The target is a carbohydrate binding domain-containing protein from Verrucomicrobiota, possibly just one domain of it.

Target sequence: MKTSSALLLTAALGLVVSLSSAHAQTELLKNGRFLSKLAGWELEAPASSGATAVVEDGGNGSPAVHITVPSATAHTYDVKLIQSIFHAPQDVGLKLSFRAKGEGKISVSLRVMGGNWDVLWKETVDLNGEWQEVQFDIPAAAWPGALRFDIGDLGAGPAQYWFSDLSLTTER

Starting binder sequence: QAEEALEYDFAEEEEEASDLPPAARAEFLEAARLVVASRQARVADGTLQGSGKELLEETKAFIRDELETYKERYGQ

Structure prediction before any mutation:
């Protein structure tokens, strides 16, 4: 098995017997459970797209953002759900997790906010129409003080997407 | 129409951040400036919708919530 250096091997554990502050994870996303509707989140989409984002009560009591894209945009990357992240600690790995429903290929990414908007990490997710649990271990990097998290490539329309329980935590 | 650009004044945030350690204060203010600049650019290119007043209120709420996080994490 590839050793992802995401603390999962160590489950944290403090590879040593006594865990001190190694368990102190920091959540970098705000309102990832959508308990405050879309606070902290933005839908980026061309005005003509008709794309919308609305928080719904999920069937299991877990709120989810429901994104509707009525027709394909010029580029799939034209529609994305984003959050700006302040103060990611440098040189630590991150763990991204969320639940998703929809069909098609979408992306998740972290980029430098500002400047050339360099992409620091990106992966794709193939959605199969059912609720899926999605997790990624993100290698340590020289994280800037300001990041942007994107759930992107939502513009393949017509399409619908649901996201819930988003979490991006540090592995101190 | 001419108010589509966000007119953001950081004076309150600068004052409230004065109790943070200097490096944390600088980091917070730079990140906040980048958020405002990014939103201004997206309003200008048509990819962020909303009335100027609503966008300003939402942006201020977001930035102030981040300031509270900085105070909890670094404040003394």
């Amino acid at each position: 098995m590839k050793t992802s250096s995401a603390l999962l091997l160590t489950a944290a554990l403090g590879l040593v017997v006594s865990l001190s502050s190694a368990h102190a994870q920091t959540e970098l996303l705000k309102n990832g459970r959508f308990l405050s509707k879309l606070a902290g989140w933005e839908l980026e989409a061309p005005a003509s797209s008709g794309a919308t984002a609305v928080v719904e009560d999920g069937g299991n009591g877990s709120p989810a953002v429901h994104i509707t894209v009525p027709s394909a945009t010029a580029h799939t990357y034209d529609v994305k759900l984003i959050q700006s992240i302040f103060h990611a600690p440098q040189d630590v790995g991150l763990k991204l997790s969320f639940r998703a429903k929809g069909e098609g290929k979408i992306s998740v990414s972290l980029r430098v906010m500002g400047g050339n908007w360099d992409v620091l990490w990106k992966e794709t997710v193939d959605l199969n129409g059912e609720w899926q649990e999605v997790q990624f271990d993100i290698p340590a990097a020289a994280w800037p003080g300001a990041l942007r998290f994107d759930i992107g490539d939502l513009g393949a329309g017509p399409a619908q997407y649901w996201f819930s329980d988003l979490s991006l935590t540090t592995e101190r | 129409q001419a108010e589509e650009a966000l007119e953001y004044d950081f004076a309150e945030e600068e004052e409230e951040a004065s109790d943070l350690p200097p490096a944390a204060r600088a980091e917070f203010l730079e990140a906040a400036r980048l958020v405002v600049a990014s939103r201004q650019a997206r309003v200008a290119d048509g990819t962020l919708q909303g009335s100027g007043k609503e966008l300003l209120e939402e942006t201020k709420a977001f930035i102030r919530d981040e300031l509270e996080t900085y105070k909890e994490r670094y404040g003394q």

All structures and binding outcomes here come from computation rather than measurement.

For the E30→N, T69→D mutant, predicted affinity improves. Binder position 30, in helix 3, makes no steady contact either way. In helix 4, the hydrogen bond from T69 to target K30 becomes a salt bridge from D69. Pairing the lysine with an opposite charge is the likely benefit, though the mutations are not tested separately. Both carry forward.

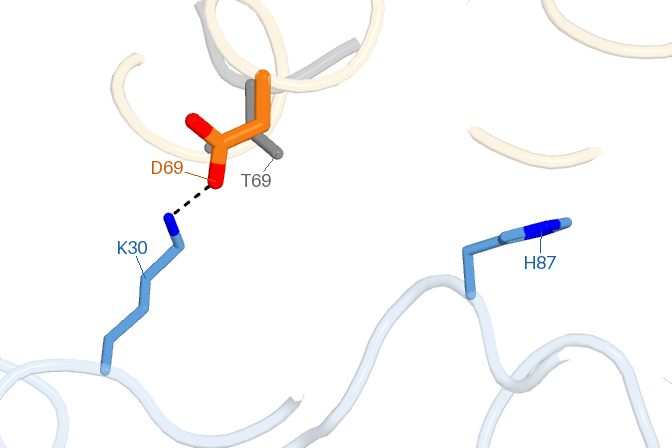
T69→D with target K30 and H87; in close-ups the old side chain is gray, the new one orange and target residues blue. Only one of the repeated predictions is pictured each time, with dashes for its possible hydrogen bonds; the text follows the consensus of the predictions, so the two can differ.

Predicted affinity after L34→F and G46→Y stands far below that of the best design so far, with no reliable binding pose. Binder L34, in helix 3, had rested against target M113, and loop residue G46 had made a backbone hydrogen bond with target A47. Either ring may be too bulky, and the loop may need glycine's flexibility.

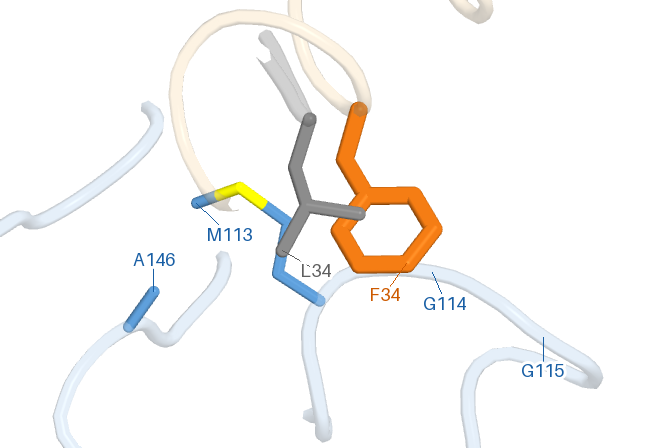
L34→F with target M113, G114, G115 and A146.

Carrying R42→I and G46→A, the binder is predicted to bind far worse, and its placement becomes uncertain. Binder R42, in helix 3, had formed salt bridges with target E42 and E44, which isoleucine cannot do. Glycine 46 is again replaced, so either loss could be responsible.

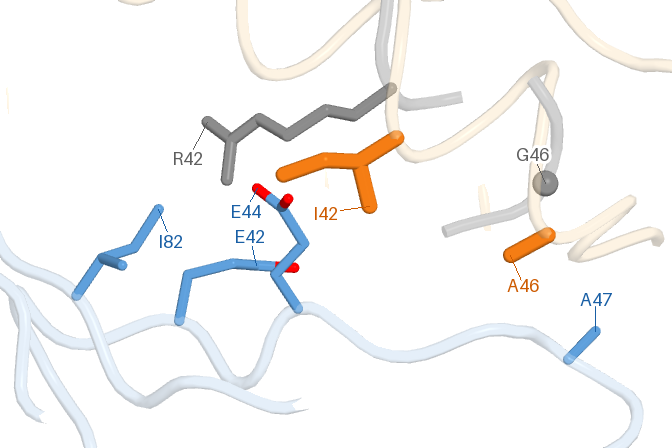
R42→I and G46→A with target E42, E44, A47 and I82.

Against the best design so far, the T47→F, E66→F mutant is predicted to bind much more weakly. Binder loop residue T47 had touched target A45 and hydrogen-bonded to it backbone to backbone, while E66, in helix 4, lay against target K30 and F86. The mutant has no dependable pose; the rings may crowd these sites.

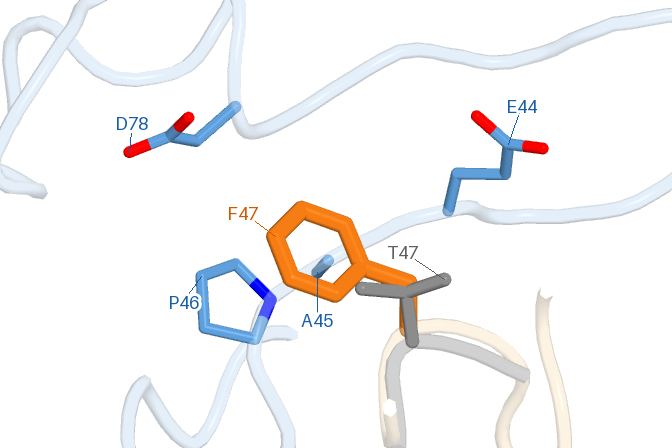
T47→F with target E44, A45, P46 and D78.

With V35→A and R39→Y, predicted affinity declines sharply, and no convincing pose remains. In binder helix 3, V35 had touched both target F86 and M113, and R39 had formed a salt bridge with target E42. The mutant plausibly gives up hydrophobic packing and charge pairing at once.

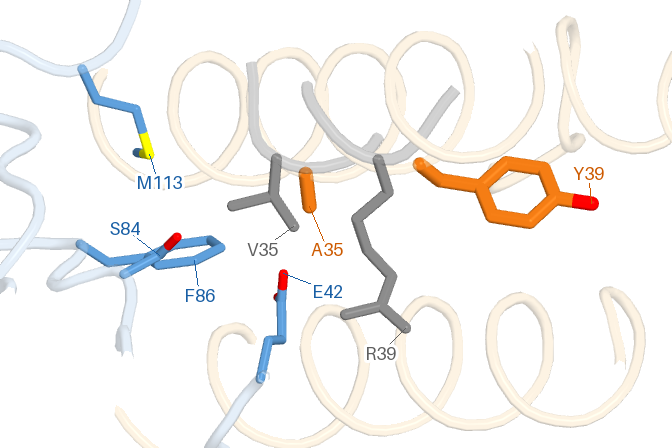
V35→A and R39→Y with target E42, S84, F86 and M113, the mutant laid onto the earlier design's pose.

After T47→S and Y70→I, computed affinity falls well below that of the best design so far. Binder S47 loses the backbone bond and only grazes target L43 and A45. In helix 4, I70 keeps contact with target H87 but loses the tyrosine's packing and hydrogen bond with target F86. Binder A32 also leaves F86, and G46 loses its bond to target A47, suggesting a wider shift.

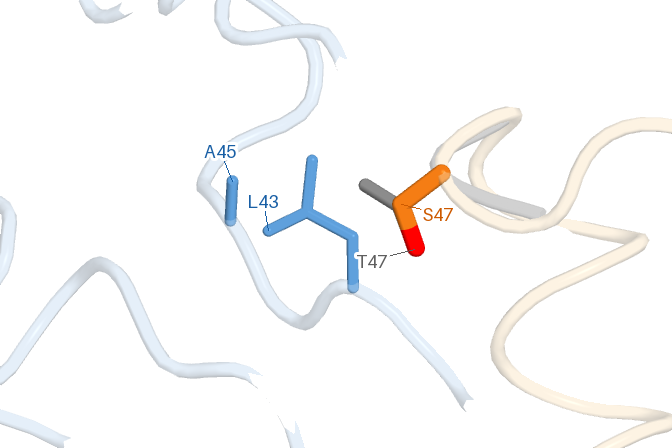
T47→S with target L43 and A45, the old binder laid onto the new pose.

Carrying Y70→F and Y74→F, the binder is predicted to bind better. In the best design so far, these helix 4 tyrosines hydrogen-bond to the target's F86 backbone and H87, respectively. Both bonds go, but F70 still sits against F86 and H87, and F74 rests on H87. The rings seem to matter more than the hydroxyls, which may not repay the cost of shedding water. Both mutations carry forward.

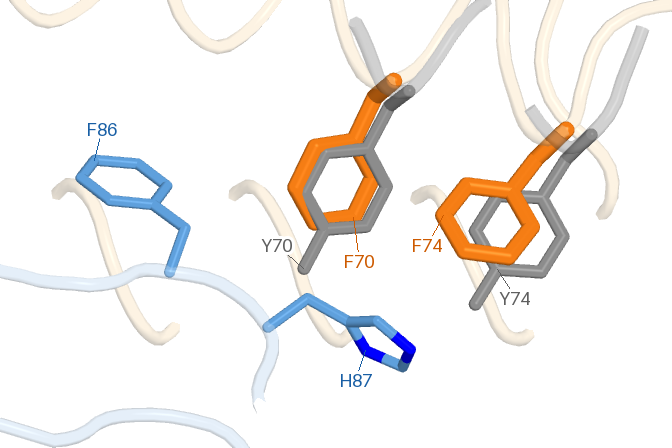
Y70→F and Y74→F with target F86 and H87.

The A31→G, L55→I mutant is predicted to bind much more weakly than the new best design. Binder A31, in helix 3, had set its methyl against target F86; glycine only brushes F86 and M113, and tends to destabilize helices. Binder position 55, in helix 4, has no steady contact before or after.

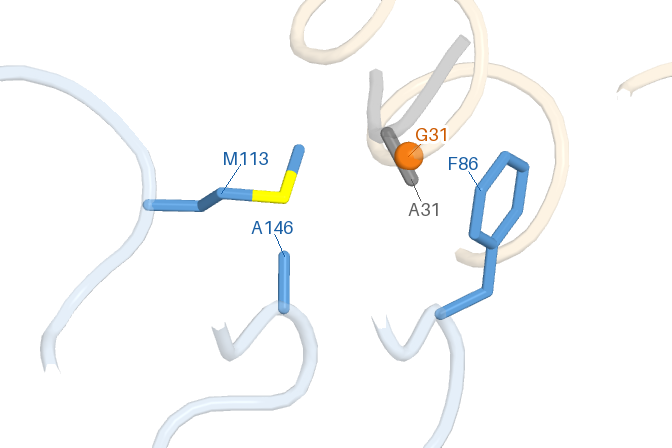
A31→G with target F86, M113 and A146.

For the A11→S, A31→G mutant, predicted affinity declines. Binder position 11, in helix 2, stays off the interface, and G31 again scarcely reaches target F86 and M113. Two losses sharing A31→G point to the missing methyl, though the contacts do not explain why this loss is smaller.

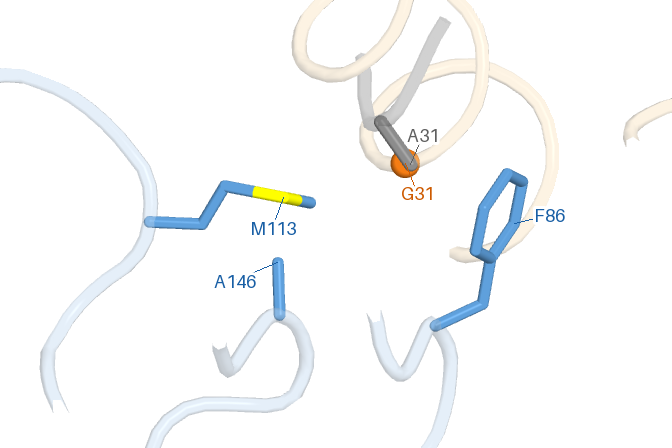
A31→G with target F86, M113 and A146.

Predicted affinity after A5→S and D19→E stands about level with that of the best design so far. These binder positions, in helices 1 and 2, make no steady target contact in either form. Neither mutation is kept.

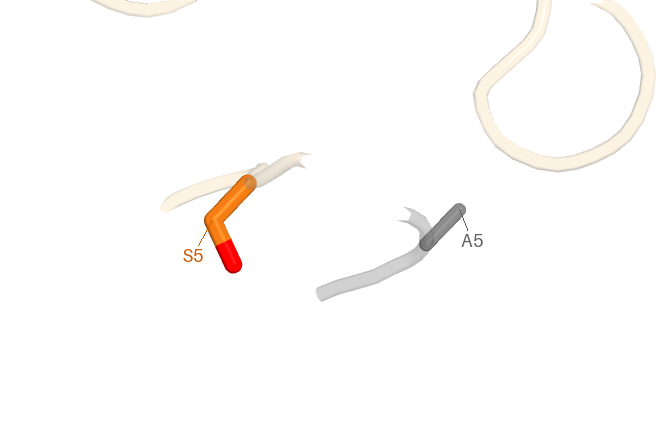
A5→S, the old binder laid onto the new pose, with no target residue close enough to draw.

Carrying L55→I and E66→V, the binder is expected to bind far worse and has no reliable pose. Binder L55 had no steady contact, whereas E66 lay along target K30 and F86. Valine is shorter, uncharged and less suited to a helix. L55→I may also disturb the fold, since it has now accompanied two large losses.

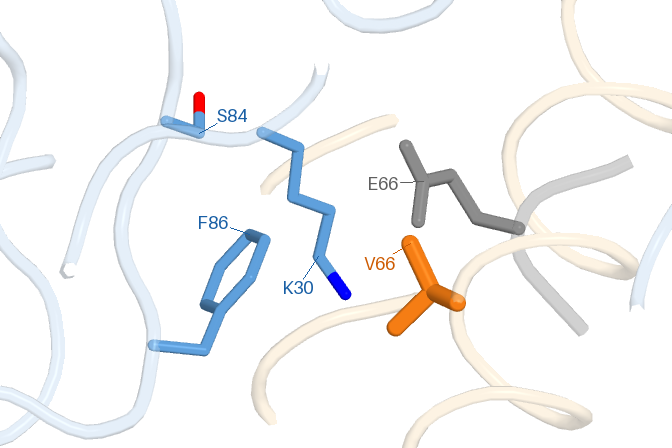
E66→V with target K30, S84 and F86.

Compared with the best design so far, the F62→S, F74→Y mutant is predicted to bind much more weakly. Binder F62, in helix 4, had covered target G40, S84 and F86; serine holds none of these contacts. Y74 still touches target H87 and regains its hydrogen bond, so the lost ring at 62 is the likelier main cause.

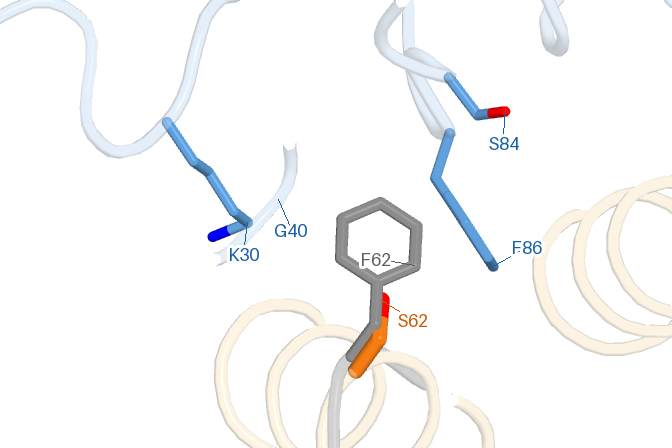
F62→S with target K30, G40, S84 and F86.

With L34→Y and E66→V, predicted affinity drops steeply and the pose becomes uncertain. The binder gives up the leucine against target M113 and the glutamate against target K30 and F86. Every ring tried at 34 and every replacement at 66 has accompanied a large loss, but always alongside another mutation.

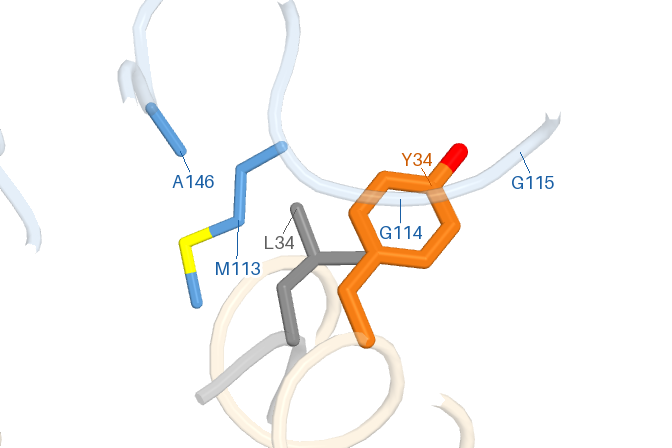
L34→Y with target M113, G114, G115 and A146.

Computed affinity after F70→L and R73→M lies far below that of the best design so far. Binder L70 touches target H87 but not F86, and F74 loses H87. In helix 4, M73 drops the arginine's marginal contact with H87. Like isoleucine earlier, leucine at 70 seems unable to span both target rings.

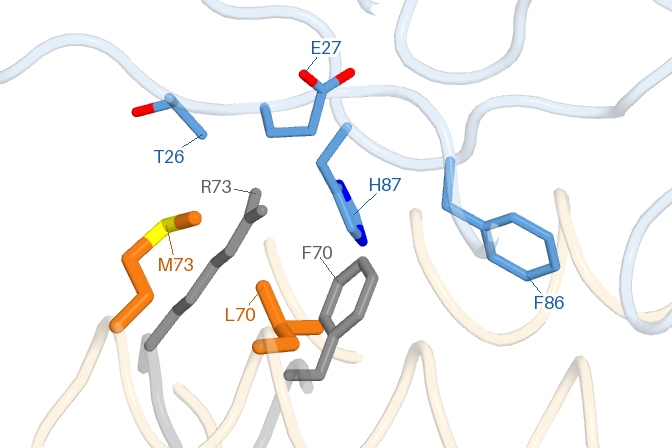
F70→L and R73→M with target T26, E27, F86 and H87.

Carrying F28→D and A31→L, the binder is predicted to bind far worse, with no trustworthy pose. Both original helix 3 residues lay against target F86. Aspartate brings a charge to that nonpolar ring, and leucine may overfill a space suited to alanine.

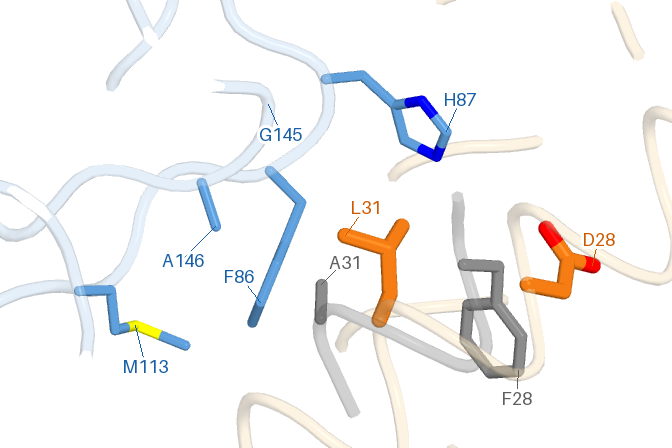
F28→D and A31→L with target F86, H87, M113, G145 and A146.

The T47→S, R73→L mutant and the best design so far are predicted to bind about equally. Binder S47 keeps the backbone bond to target A45 despite losing the packing, and L73, like arginine, only skims target H87. This suggests that the earlier losses involving these positions owed more to the mutations at 70. Neither change is kept.

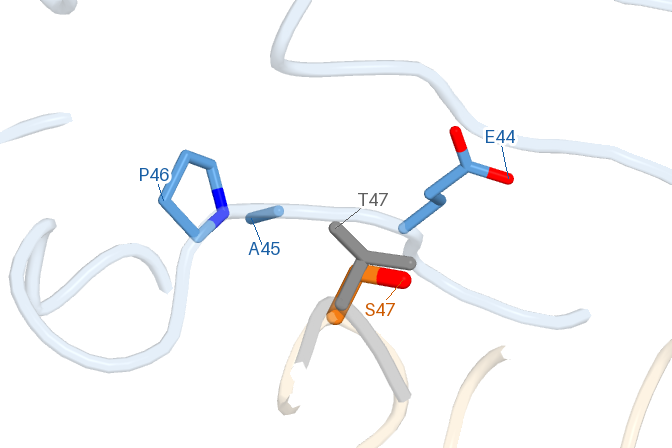
T47→S with target E44, A45 and P46.

For the E27→N, R73→K mutant, predicted affinity declines. Binder E27, in helix 3, had touched and hydrogen-bonded to target H87; the shorter asparagine makes no steady contact, and neither does K73. Since R73 was only marginally engaged, losing E27 probably matters more.

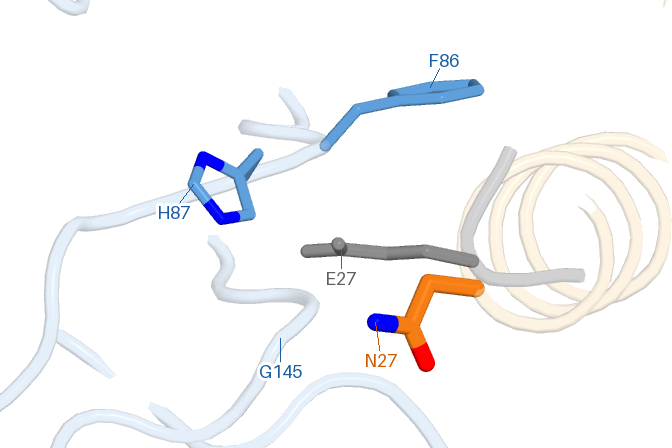
E27→N with target F86, H87 and G145.

After R42→F and D69→Y, predicted affinity stands far below that of the best design so far, and no reliable pose emerges. Binder R42 had paired with target E42 and E44, and D69 with target K30. Neutral rings cannot form these salt bridges, a loss that probably outweighs any relief from removing R42's charge near target R148.

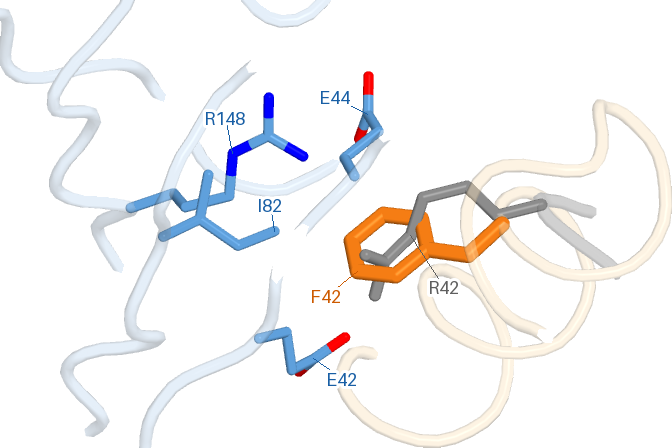
R42→F with target E42, E44, I82 and R148, the mutant laid onto the earlier design's pose.

The best design overall carries E30→N, T69→D, Y70→F and Y74→F. It is predicted to bind far better than the starting design, with a confidently modelled interface.

Final binder sequence: QAEEALEYDFAEEEEEASDLPPAARAEFLNAARLVVASRQARVADGTLQGSGKELLEETKAFIRDELEDFKERFGQ

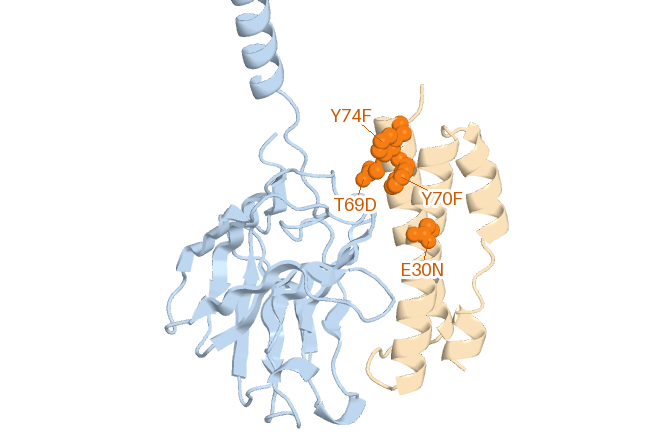
The final complex, with the target pale blue, the binder pale orange and side chains that differ from the start as orange spheres.

The predictions favor a binder that encloses the target's F86 and H87 loop in mostly nonpolar side chains. On the binder, that means phenylalanines at 28, 62, 70 and 74, alanines at 31 and 32, and aliphatic L34 and V35 against target M113, with E27 hydrogen-bonding to H87. They also favor complementary charges around this patch: binder R39 and R42 facing target E42 and E44, and binder D65, E66 and D69 around target K30. The binder loop meets target A45 and A47 through its backbone, with glycine at 46 and threonine or serine at 47. Binder position 73 appears more tolerant.

Because mutations came in pairs, these individual preferences are inferences. The predictions disfavor removing the salt bridges, giving up the rings at 28, 62 or 70, shrinking V35, replacing A31 with glycine or leucine, and placing aromatic bulk at 34, 46, 47 or 66.